# Redesigning a nanobody against a ClpX-type ZB domain-containing protein

The target, a ClpX-type ZB domain-containing protein from Bacillota: MVCSCCGTKKGFLEIFYSVEGSREIKLCSDCQEVVEKLDRDVLGGEKELYDLHMIQLQKRAKNPSEAFLSWKTAHFPVE

The starting nanobody, numbered sequentially along its chain: QVQLQESGGGLVQAGGSLRLSCAASGNSRDLYIMGWYRQAPGKEREFVAAIAITGVTDYADSVKGRFTISRDNAKNTVYLQMNSLKPEDTAVYYCASGLPDYWGQGTQVTVSS

Computed backbone of the complex, before any changes:
């Protein structure tokens, strides 16, 4: 299975994580951790941490799927 | 649609400095995070630095302390100040935006020993 964010191919026994609002997106544990940090930043109103973790997500997104890019834009809108 | 145009590349001796510029146009949401990547011959493209519209930055370990990323939000322009350049910094430098979804055409930086 391939991570929807980083594109890393993992064995079938590896745990992949779904995201809210999409059944197509599966994330490896490392990419999911950054998504969880972003979710917490939103809940906590942590603007600087949000931007930092968004950059970290960008660094991890080496070969993202189109579904992931669309989901990320909708799930983490910027103003 | 996002358009990115790099400039400022060239030939410089080791220890020297260059400043790259990236003029951007497009939807402001797509320009929220902008950054620089580089690719040397025979290597994968690698992250160099990124900056959010708010000014938050991050750098690759290999350039931290030598390179500085900045942006002028009024001009939608991002800069990369490269100091203490080394031959291993030789690469095509690409401006990028989004995650990243959009890329410039690249500008060559060559550092001679």
């Amino acid at each position: 299975m391939v991570c929807s964010c980083c594109g890393t191919k993992k064995g079938f026994l590896e745990i992949f994580y779904s995201v809210e609002g999409s059944r197509e997106i599966k994330l490896c544990s490392d990419c999911q951790e950054v998504v969880e940090k972003l979710d917490r930043d939103v809940l906590g109103g942590e603007k600087e941490l949000y931007d930092l973790h968004m950059i970290q997500l960008q660094k991890r997104a080496k070969n993202p799927s189109e579904a992931f890019l669309s989901w990320k834009t909708a799930h983490f809108p910027v103003e | 649609q996002v358009q990115l145009q790099e400039s400022g590349g060239g030939l410089v001796q080791a220890g020297g400095s260059l400043r790259l510029s990236c003029a951007a146009s497009g939807n402001s949401r797509d320009l929220y995070i902008m950054g620089w990547y580089r690719q040397a011959p025979g290597k994968e493209r690698e992250f160099v630095a990124a900056i959010a519209i708010t000014g938050v930055t991050d750098y690759a370990d290999s350039v931290k302390g030598r390179f500085t990323i900045s942006r002028d939000n009024a001009k939608n322009t991002v800069y990369l100040q490269m100091n203490s350049l080394k031959p291993e910094d030789t690469a095509v430098y690409y401006c990028a935006s989004g995650l990243p979804d959009y890329w410039g055409q690249g500008t060559q930086v060559t550092v001679s020993s």

Every structure and outcome here comes from a computed prediction of how the chains meet, and none is measured.

## 1. I33G and A52S

The binder's I33, in CDR1, packs against the target's M54 and I55, while its A52, in CDR2, rests on the target's D51. What happens with I33G and A52S together?

The candidate ranks far lower than the parent sequence, here the starting design, and both changes are dropped. No reliable bound arrangement emerges. Glycine removes a whole hydrophobic side chain from the face of a target helix, a plausible cause, but serine may contribute too.

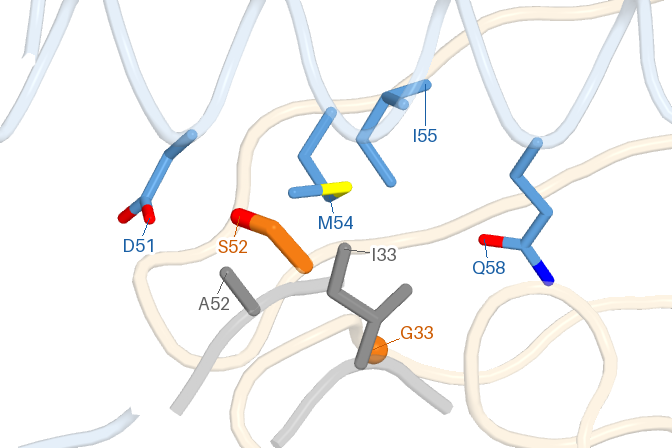
I33G and A52S near the target's D51, M54, I55 and Q58, with old side chains gray, new ones orange and target residues blue. Only one of the repeated predictions is pictured each time, with dashes for its possible hydrogen bonds; only those that persist from model to model count as bonds in the text.

## 2. T57S

The binder's T57, in CDR2, only grazes the target's L52 and I55. Does T57S, which removes a methyl group, make a difference?

The modelled interaction gets stronger, and this candidate becomes the parent sequence. S57 grazes the same residues. Nearby, the backbone of binder Y59 gains a hydrogen bond to the target's K59, while binder L99 loses contact with the target's L57. The benefit may be indirect, with the unbranched serine letting this stretch of CDR2 settle differently.

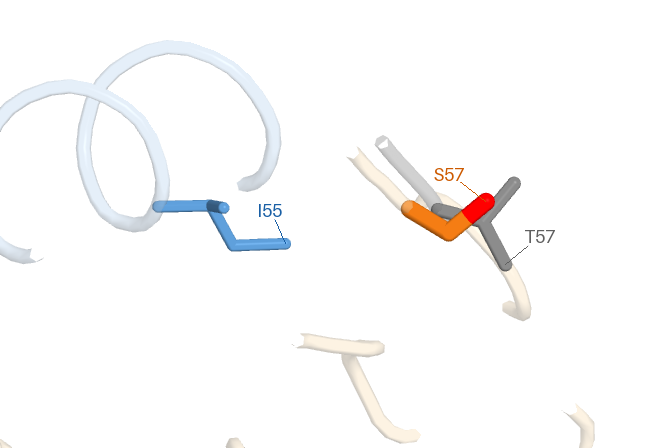
T57S beside the target's I55.

## 3. Y32I and D58V

In CDR1, the binder's Y32 hydrogen-bonds to the target's D51 and packs against both D51 and V78. In CDR2, its D58 forms a salt bridge with the target's K59. How does a candidate with Y32I and D58V fare?

It is predicted to bind far more weakly, so the parent sequence stays. The nanobody has no dependable placement on the target. Neither new side chain can form hydrogen bonds or carry a charge, so charged target residues probably lose their partners. Which loss matters more is unresolved.

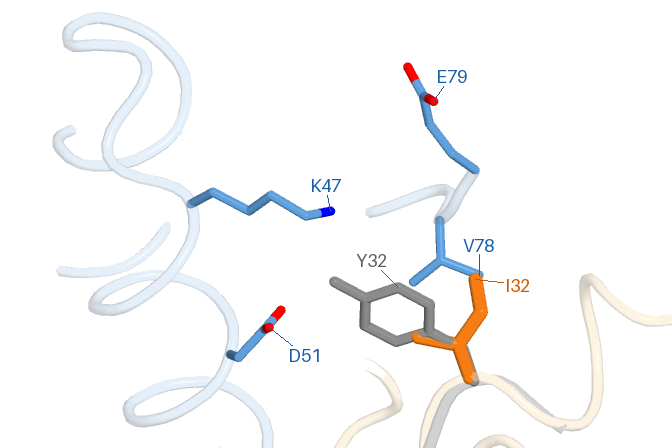
Y32I, laid onto the parent sequence's pose, near the target's K47, D51, V78 and E79.

## 4. A50R and S57Y

The binder's A50, in CDR2, packs against the target's I55, and its S57 lightly brushes the target's L52 and I55. What follows from A50R and S57Y?

The modelled interaction gets much weaker, and neither change is kept. The prediction does not settle on a convincing complex. Both replacements are far larger than the originals, and arginine brings a charge toward a hydrophobic side chain. Crowding around the target's I55 is a reasonable guess, with either change a possible cause.

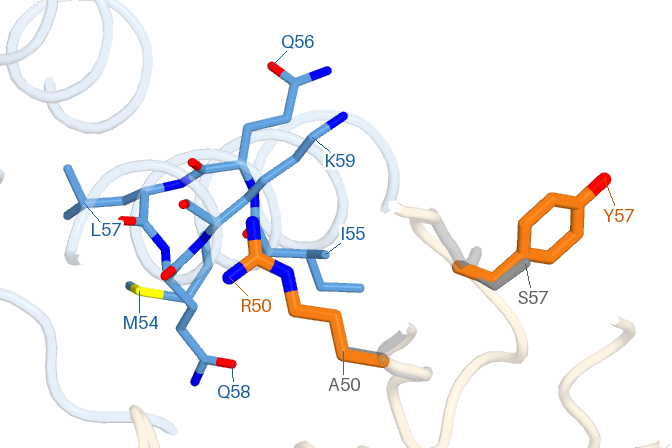
A50R and S57Y, laid onto the parent sequence's pose, near the target's M54, I55, Q56, Q58 and K59.

## 5. V56I

The binder's V56, in CDR2, lies against the target's E48, D51 and L52. What does the extra carbon of V56I do?

The candidate ranks about level with the parent sequence, which is retained. I56 touches the same target residues. Isoleucine shares valine's branching next to the backbone, so it likely sits in much the same way, with the added carbon finding nothing new.

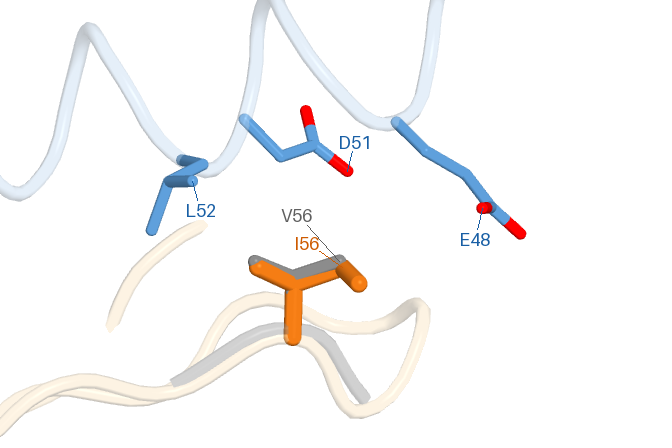
V56I against the target's E48, D51 and L52.

## 6. S57N and D58E

The binder's S57 sits at the fringe of the target's L52 and I55, and its D58 pairs with the target's K59. How does the pair S57N and D58E compare?

This candidate is predicted to bind more weakly and is set aside. E58 keeps the salt bridge and N57 grazes only the target's I55, but the backbone of binder Y59 loses its hydrogen bond to the target's K59. Keeping the charge is not enough here. Either larger side chain could be nudging the strand out of position.

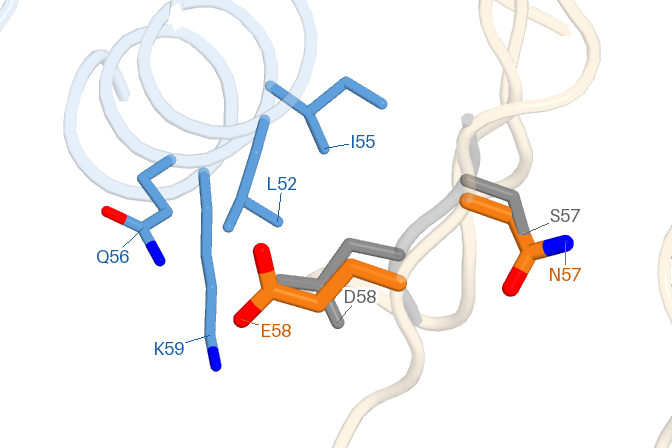
S57N and D58E near the target's L52, I55, Q56 and K59.

## 7. D58W

The binder's D58 supplies a negative charge to the target's K59. What is the effect of D58W alone?

The candidate ranks far lower, leaving the parent sequence in place, and no trustworthy binding position is found. This single change shows that position 58 is sensitive. Tryptophan both removes the salt bridge and adds a bulky ring system, so lost charge, crowding or both could be responsible.

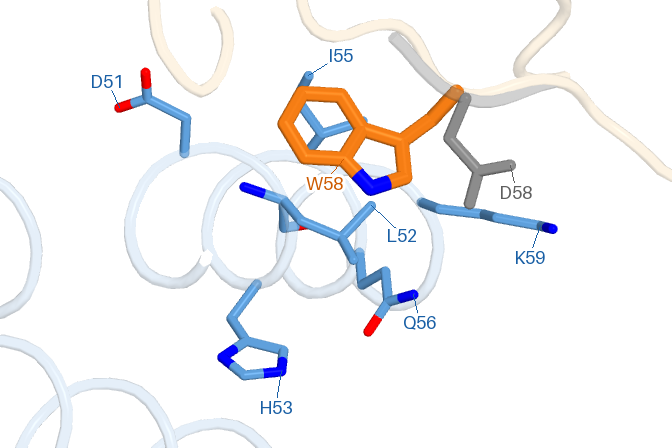
D58W, laid onto the parent sequence's pose, near the target's L52, I55, Q56 and K59.

## 8. T54Q

The binder's T54, in CDR2, donates a hydrogen bond to the target's D51. How does the longer polar side chain of T54Q perform?

The modelled interaction is essentially unchanged, and the change is not adopted. Q54 makes only glancing contact with the target's D51, and the hydrogen bond is gone. That bond therefore seems to contribute little, perhaps because binder Y32 already offers one to the same aspartate.

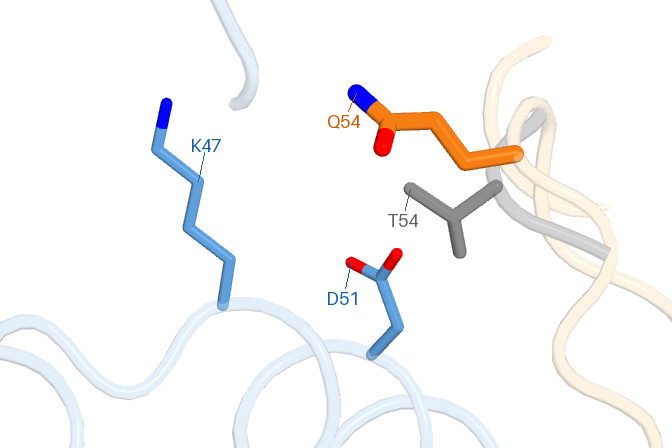
T54Q near the target's K47 and D51.

## 9. T54N and P100G

The binder's T54 hydrogen-bonds to the target's D51, and its P100, in CDR3, packs against the target's Q58. Where does a candidate with T54N and P100G rank?

It ranks lower, and the parent sequence stands. N54 preserves the hydrogen bond, but G100 has no consistent contact with the target, and binder R29 leaves the target's V78. Swapping rigid proline for flexible glycine may loosen CDR3 as well as remove packing, although neither change is tested alone.

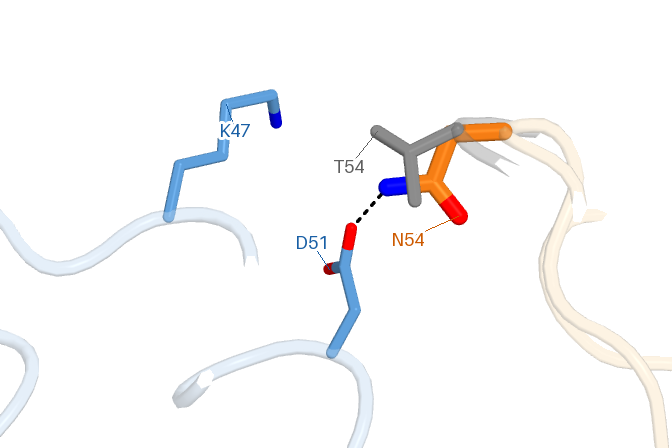
T54N near the target's K47 and D51.

## 10. T54G and L99I

The binder's T54 hydrogen-bonds to the target's D51. Its L99, in CDR3, packs against the target's M54, K72 and T73, with a backbone hydrogen bond to K72. What do T54G and L99I do together?

The candidate is predicted to bind more tightly and takes over as the parent sequence. G54 hardly reaches the target's D51, while I99 packs against the target's M54, T73 and V78 and gives up the bond to K72.

Other contacts rearrange. Binder Y32 gains packing on the target's Y50, binder Y37 bonds to the backbone of the target's Q58, and the backbone of binder S97 also bonds to Q58. Binder R29, I33 and Y59 lose their contacts with the target's V78, I55 and K59, respectively. The nanobody may be seated a little differently, but this mix of gains and losses gives no clear explanation, and neither change can take the credit alone.

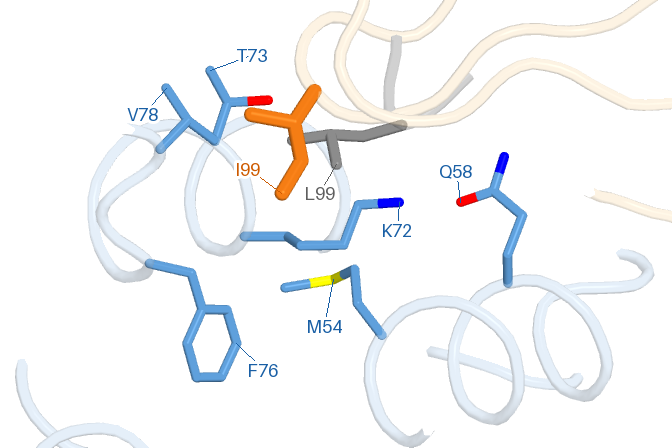
L99I among the target's M54, Q58, K72, T73, F76 and V78.

## 11. I33R and P100Y

The binder's I33 now packs against the target's M54, and its P100 just brushes the target's T73. What comes of I33R and P100Y?

The modelled interaction gets much weaker, and both changes are discarded. R33 packs against the target's M54 and I55 and forms a salt bridge with its E79. Y100 packs against the target's A61, P64 and L69 and hydrogen-bonds to the backbone of its A61 and K62.

However, the whole nanobody shifts. It gains contacts with the target's Q58 and K59, but binder Y32 loses its hold on the target's Y50 and D51. The larger side chains may make their new contacts at the cost of a better overall fit.

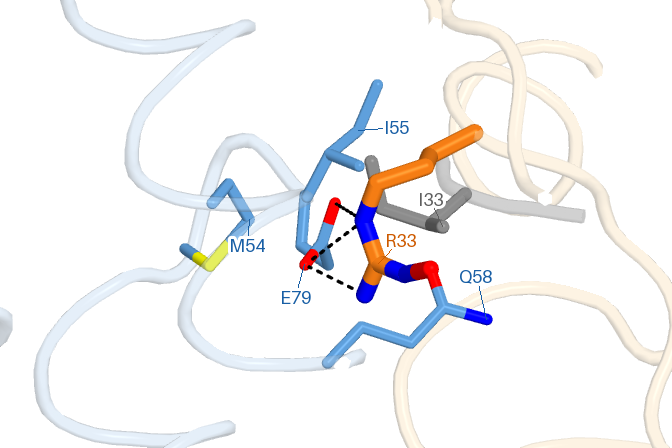
I33R near the target's M54, I55, Q58 and E79.

## 12. I99N

The binder's I99 packs against the target's M54, T73 and V78. What happens when I99N puts a polar side chain of similar size there?

This candidate ranks higher and is carried forward as the parent sequence. N99 packs against the target's L69 and hydrogen-bonds to its backbone. It also bonds to the target's K72 and T73, and its own backbone bonds to K72. An amide can both donate and accept hydrogen bonds, which probably suits these polar groups better than a hydrocarbon does.

Binder I33 regains the target's I55, and binder Y59 regains its bond to the target's K59. Binder Y37 moves from the backbone of the target's Q58 to its side chain, while the binder's S97 bond to Q58 and its Y32 packing on the target's Y50 disappear.

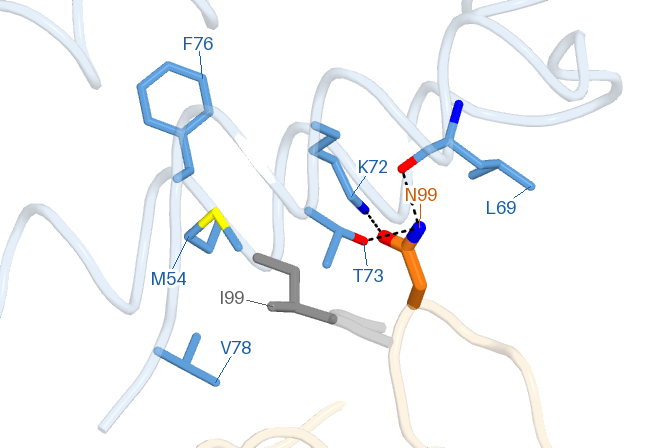
I99N among the target's M54, L69, K72, T73, F76 and V78.

## 13. R29K

The binder's R29, in CDR1, only skims V78 and E79 at the end of the target chain. Does R29K alter the prediction?

The candidate is predicted to bind about as tightly as before, so the parent sequence is unchanged. K29 packs against the target's V78. Both side chains are long, flexible and positive, and this contact at the rim appears to count for little.

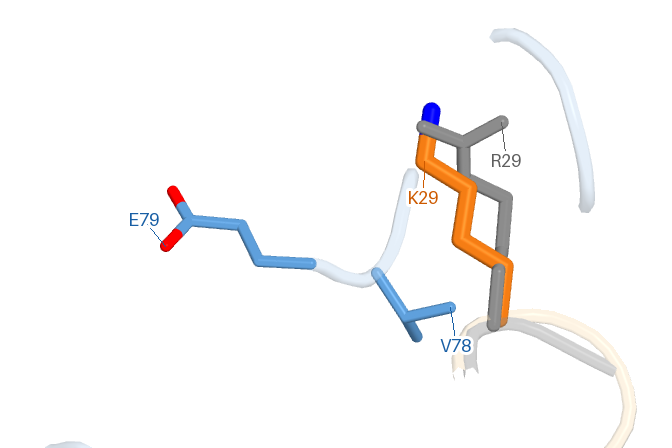
R29K near the target's V78 and E79.

## 14. V56I

The binder's V56 still touches the target's E48, D51 and L52. How does V56I fare now that G54 and N99 are present?

The modelled interaction holds steady, and valine stays. I56 again keeps the same contacts. The matching result in two backgrounds suggests that valine and isoleucine are interchangeable here.

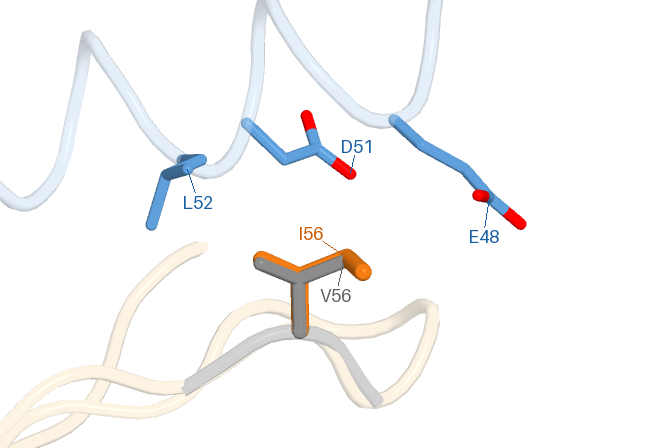
V56I beside the target's E48, D51 and L52.

## 15. N99L

The binder's N99 makes hydrogen bonds with the target's L69, K72 and T73. What does N99L, a return to the starting residue, do?

The candidate is predicted to bind far more weakly, and N99 is retained. L99 packs against the target's K72 and T73 and keeps the backbone bond to K72, but the side-chain hydrogen bonds and the contact with L69 vanish. Leucine resembles asparagine in shape, so the result points to the amide's polar chemistry, in agreement with the comparison against isoleucine.

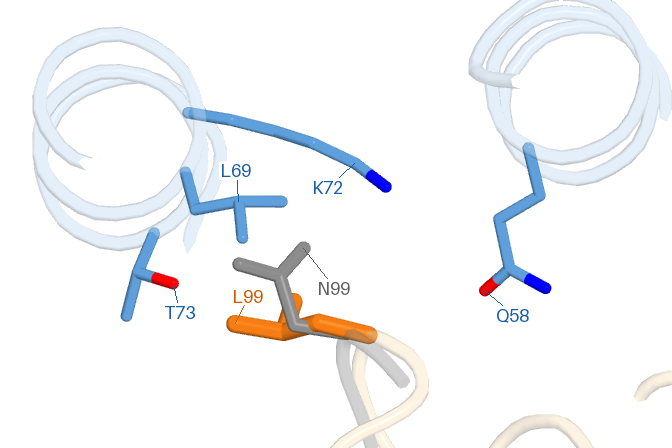
N99L near the target's Q58, L69, K72 and T73.

## 16. I53R

The binder's I53, in CDR2, has no lasting contact with the target. What difference does the long, charged side chain of I53R make?

The ranking stays about the same, as does the parent sequence. R53 does not engage the target either. This side chain probably lies clear of the interface, so belonging to a CDR need not make a residue important.

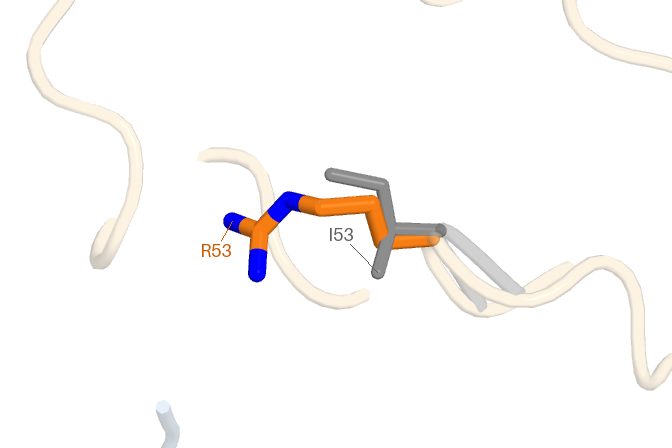
I53R, with no target residue close enough to be drawn.

## 17. V56L

The binder's V56 spans the target's E48, D51 and L52. How does V56L, which moves the branch point outward by one carbon, compare?

The modelled interaction gets weaker, and the change is dropped. L56 packs only against the target's E48, losing D51 and L52. Leucine and isoleucine have the same atoms, so shape is the likely difference: branching next to the backbone seems to keep the side chain against this helix.

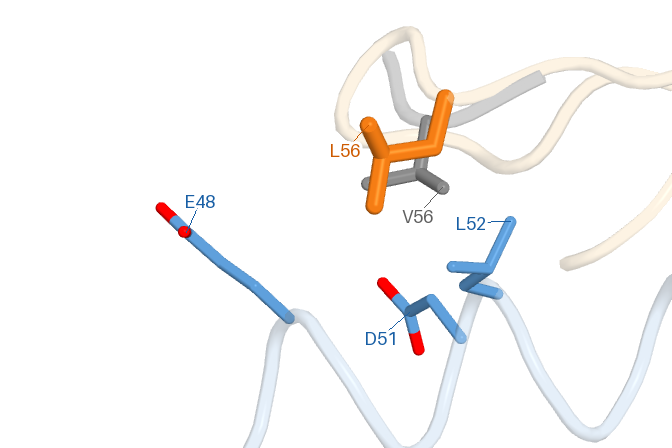
V56L near the target's E48, D51 and L52.

## 18. A52M and V56I

The binder's A52 rests on the target's D51, and its V56 contacts the target's E48, D51 and L52. What results from combining A52M and V56I?

The candidate ranks lower than the parent sequence, which remains in place. M52 packs against the target's D51 and I55, and binder N99 adds packing on the target's K72. However, I56 loses the target's E48 and binder I33 loses the target's M54. Since V56I alone is neutral in this background, methionine is the likelier cause, perhaps by crowding its neighbors off the helix.

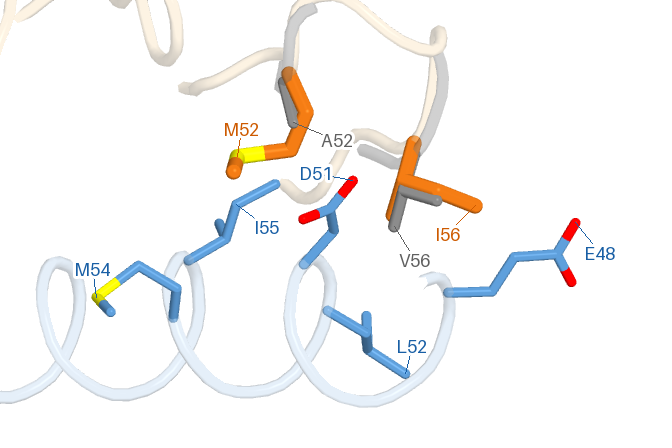
A52M and V56I near the target's E48, D51, L52, M54 and I55.

## 19. I33T

The binder's I33 packs against the target's M54 and I55. What does I33T, which keeps the branching in a smaller, polar side chain, do?

This candidate is predicted to bind far more weakly and is not kept. T33 only grazes the target's M54, I55 and Q58, and binder N99 loses both its packing and its hydrogen bond with the target's L69. An unfavorable approach between binder K64 and the target's K59 also disappears, without rescuing the result. Isoleucine's hydrophobic bulk probably anchors the nanobody and helps position CDR3, which would also fit the poor showing of the candidates carrying G33 or R33.

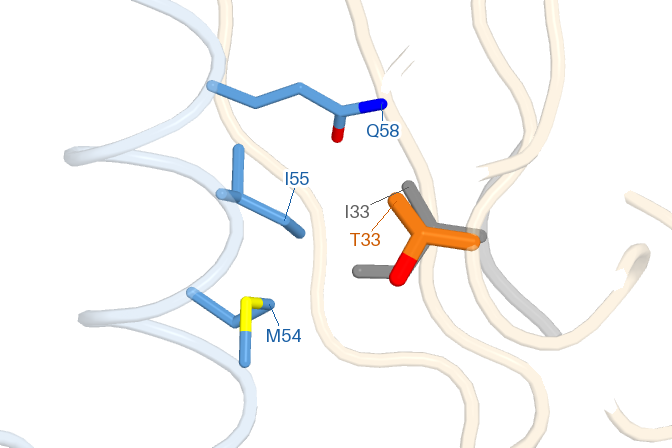
I33T near the target's M54, I55 and Q58.

## What this target wants from a binder

The best design overall is candidate 12: QVQLQESGGGLVQAGGSLRLSCAASGNSRDLYIMGWYRQAPGKEREFVAAIAIGGVSDYADSVKGRFTISRDNAKNTVYLQMNSLKPEDTAVYYCASGNPDYWGQGTQVTVSS

It carries T54G, T57S and L99N and ranks far higher than the starting nanobody. Its interface is predicted with moderate confidence, and whether it really binds is unknown.

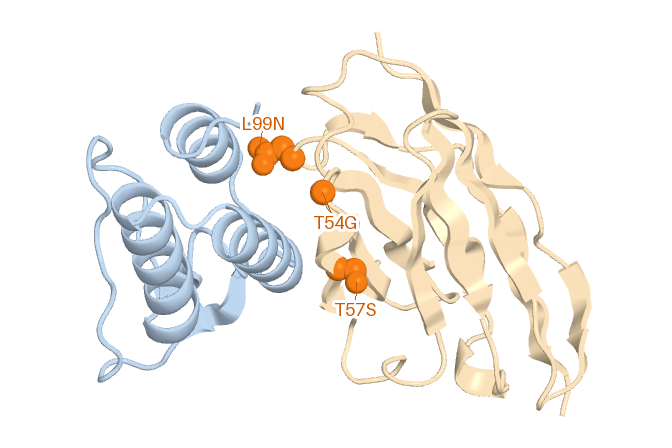
The whole final complex, with the target pale blue, the binder pale orange and the side chains that differ from the start as orange spheres.

The predictions favor a close hydrophobic fit with polar partners around it. On the binder, that means isoleucine at 33 against the target's M54 and I55, aspartate at 58 facing the target's K59, and asparagine at 99 bonding to the target's L69, K72 and T73. Valine or isoleucine suits position 56, and serine is preferred to threonine at 57.

Evidence from paired changes more tentatively favors small residues at binder positions 50 and 52, Y32 against the target's D51, and P100 against the target's Q58. The binder's framework also takes part, with Y37 bonding to the target's Q58 and F47 and D61 meeting the target's K59, though none of these is varied. Binder positions 29, 53 and 54 appear tolerant of the replacements tried alone.

The predictions argue against shrinking or polarizing the binder's I33, putting tryptophan at 58, using leucine at 56, or replacing the amide at 99 with a hydrocarbon. They also discourage bulky additions near the target's I55, where extra contacts can come at the expense of those that already hold the nanobody in place.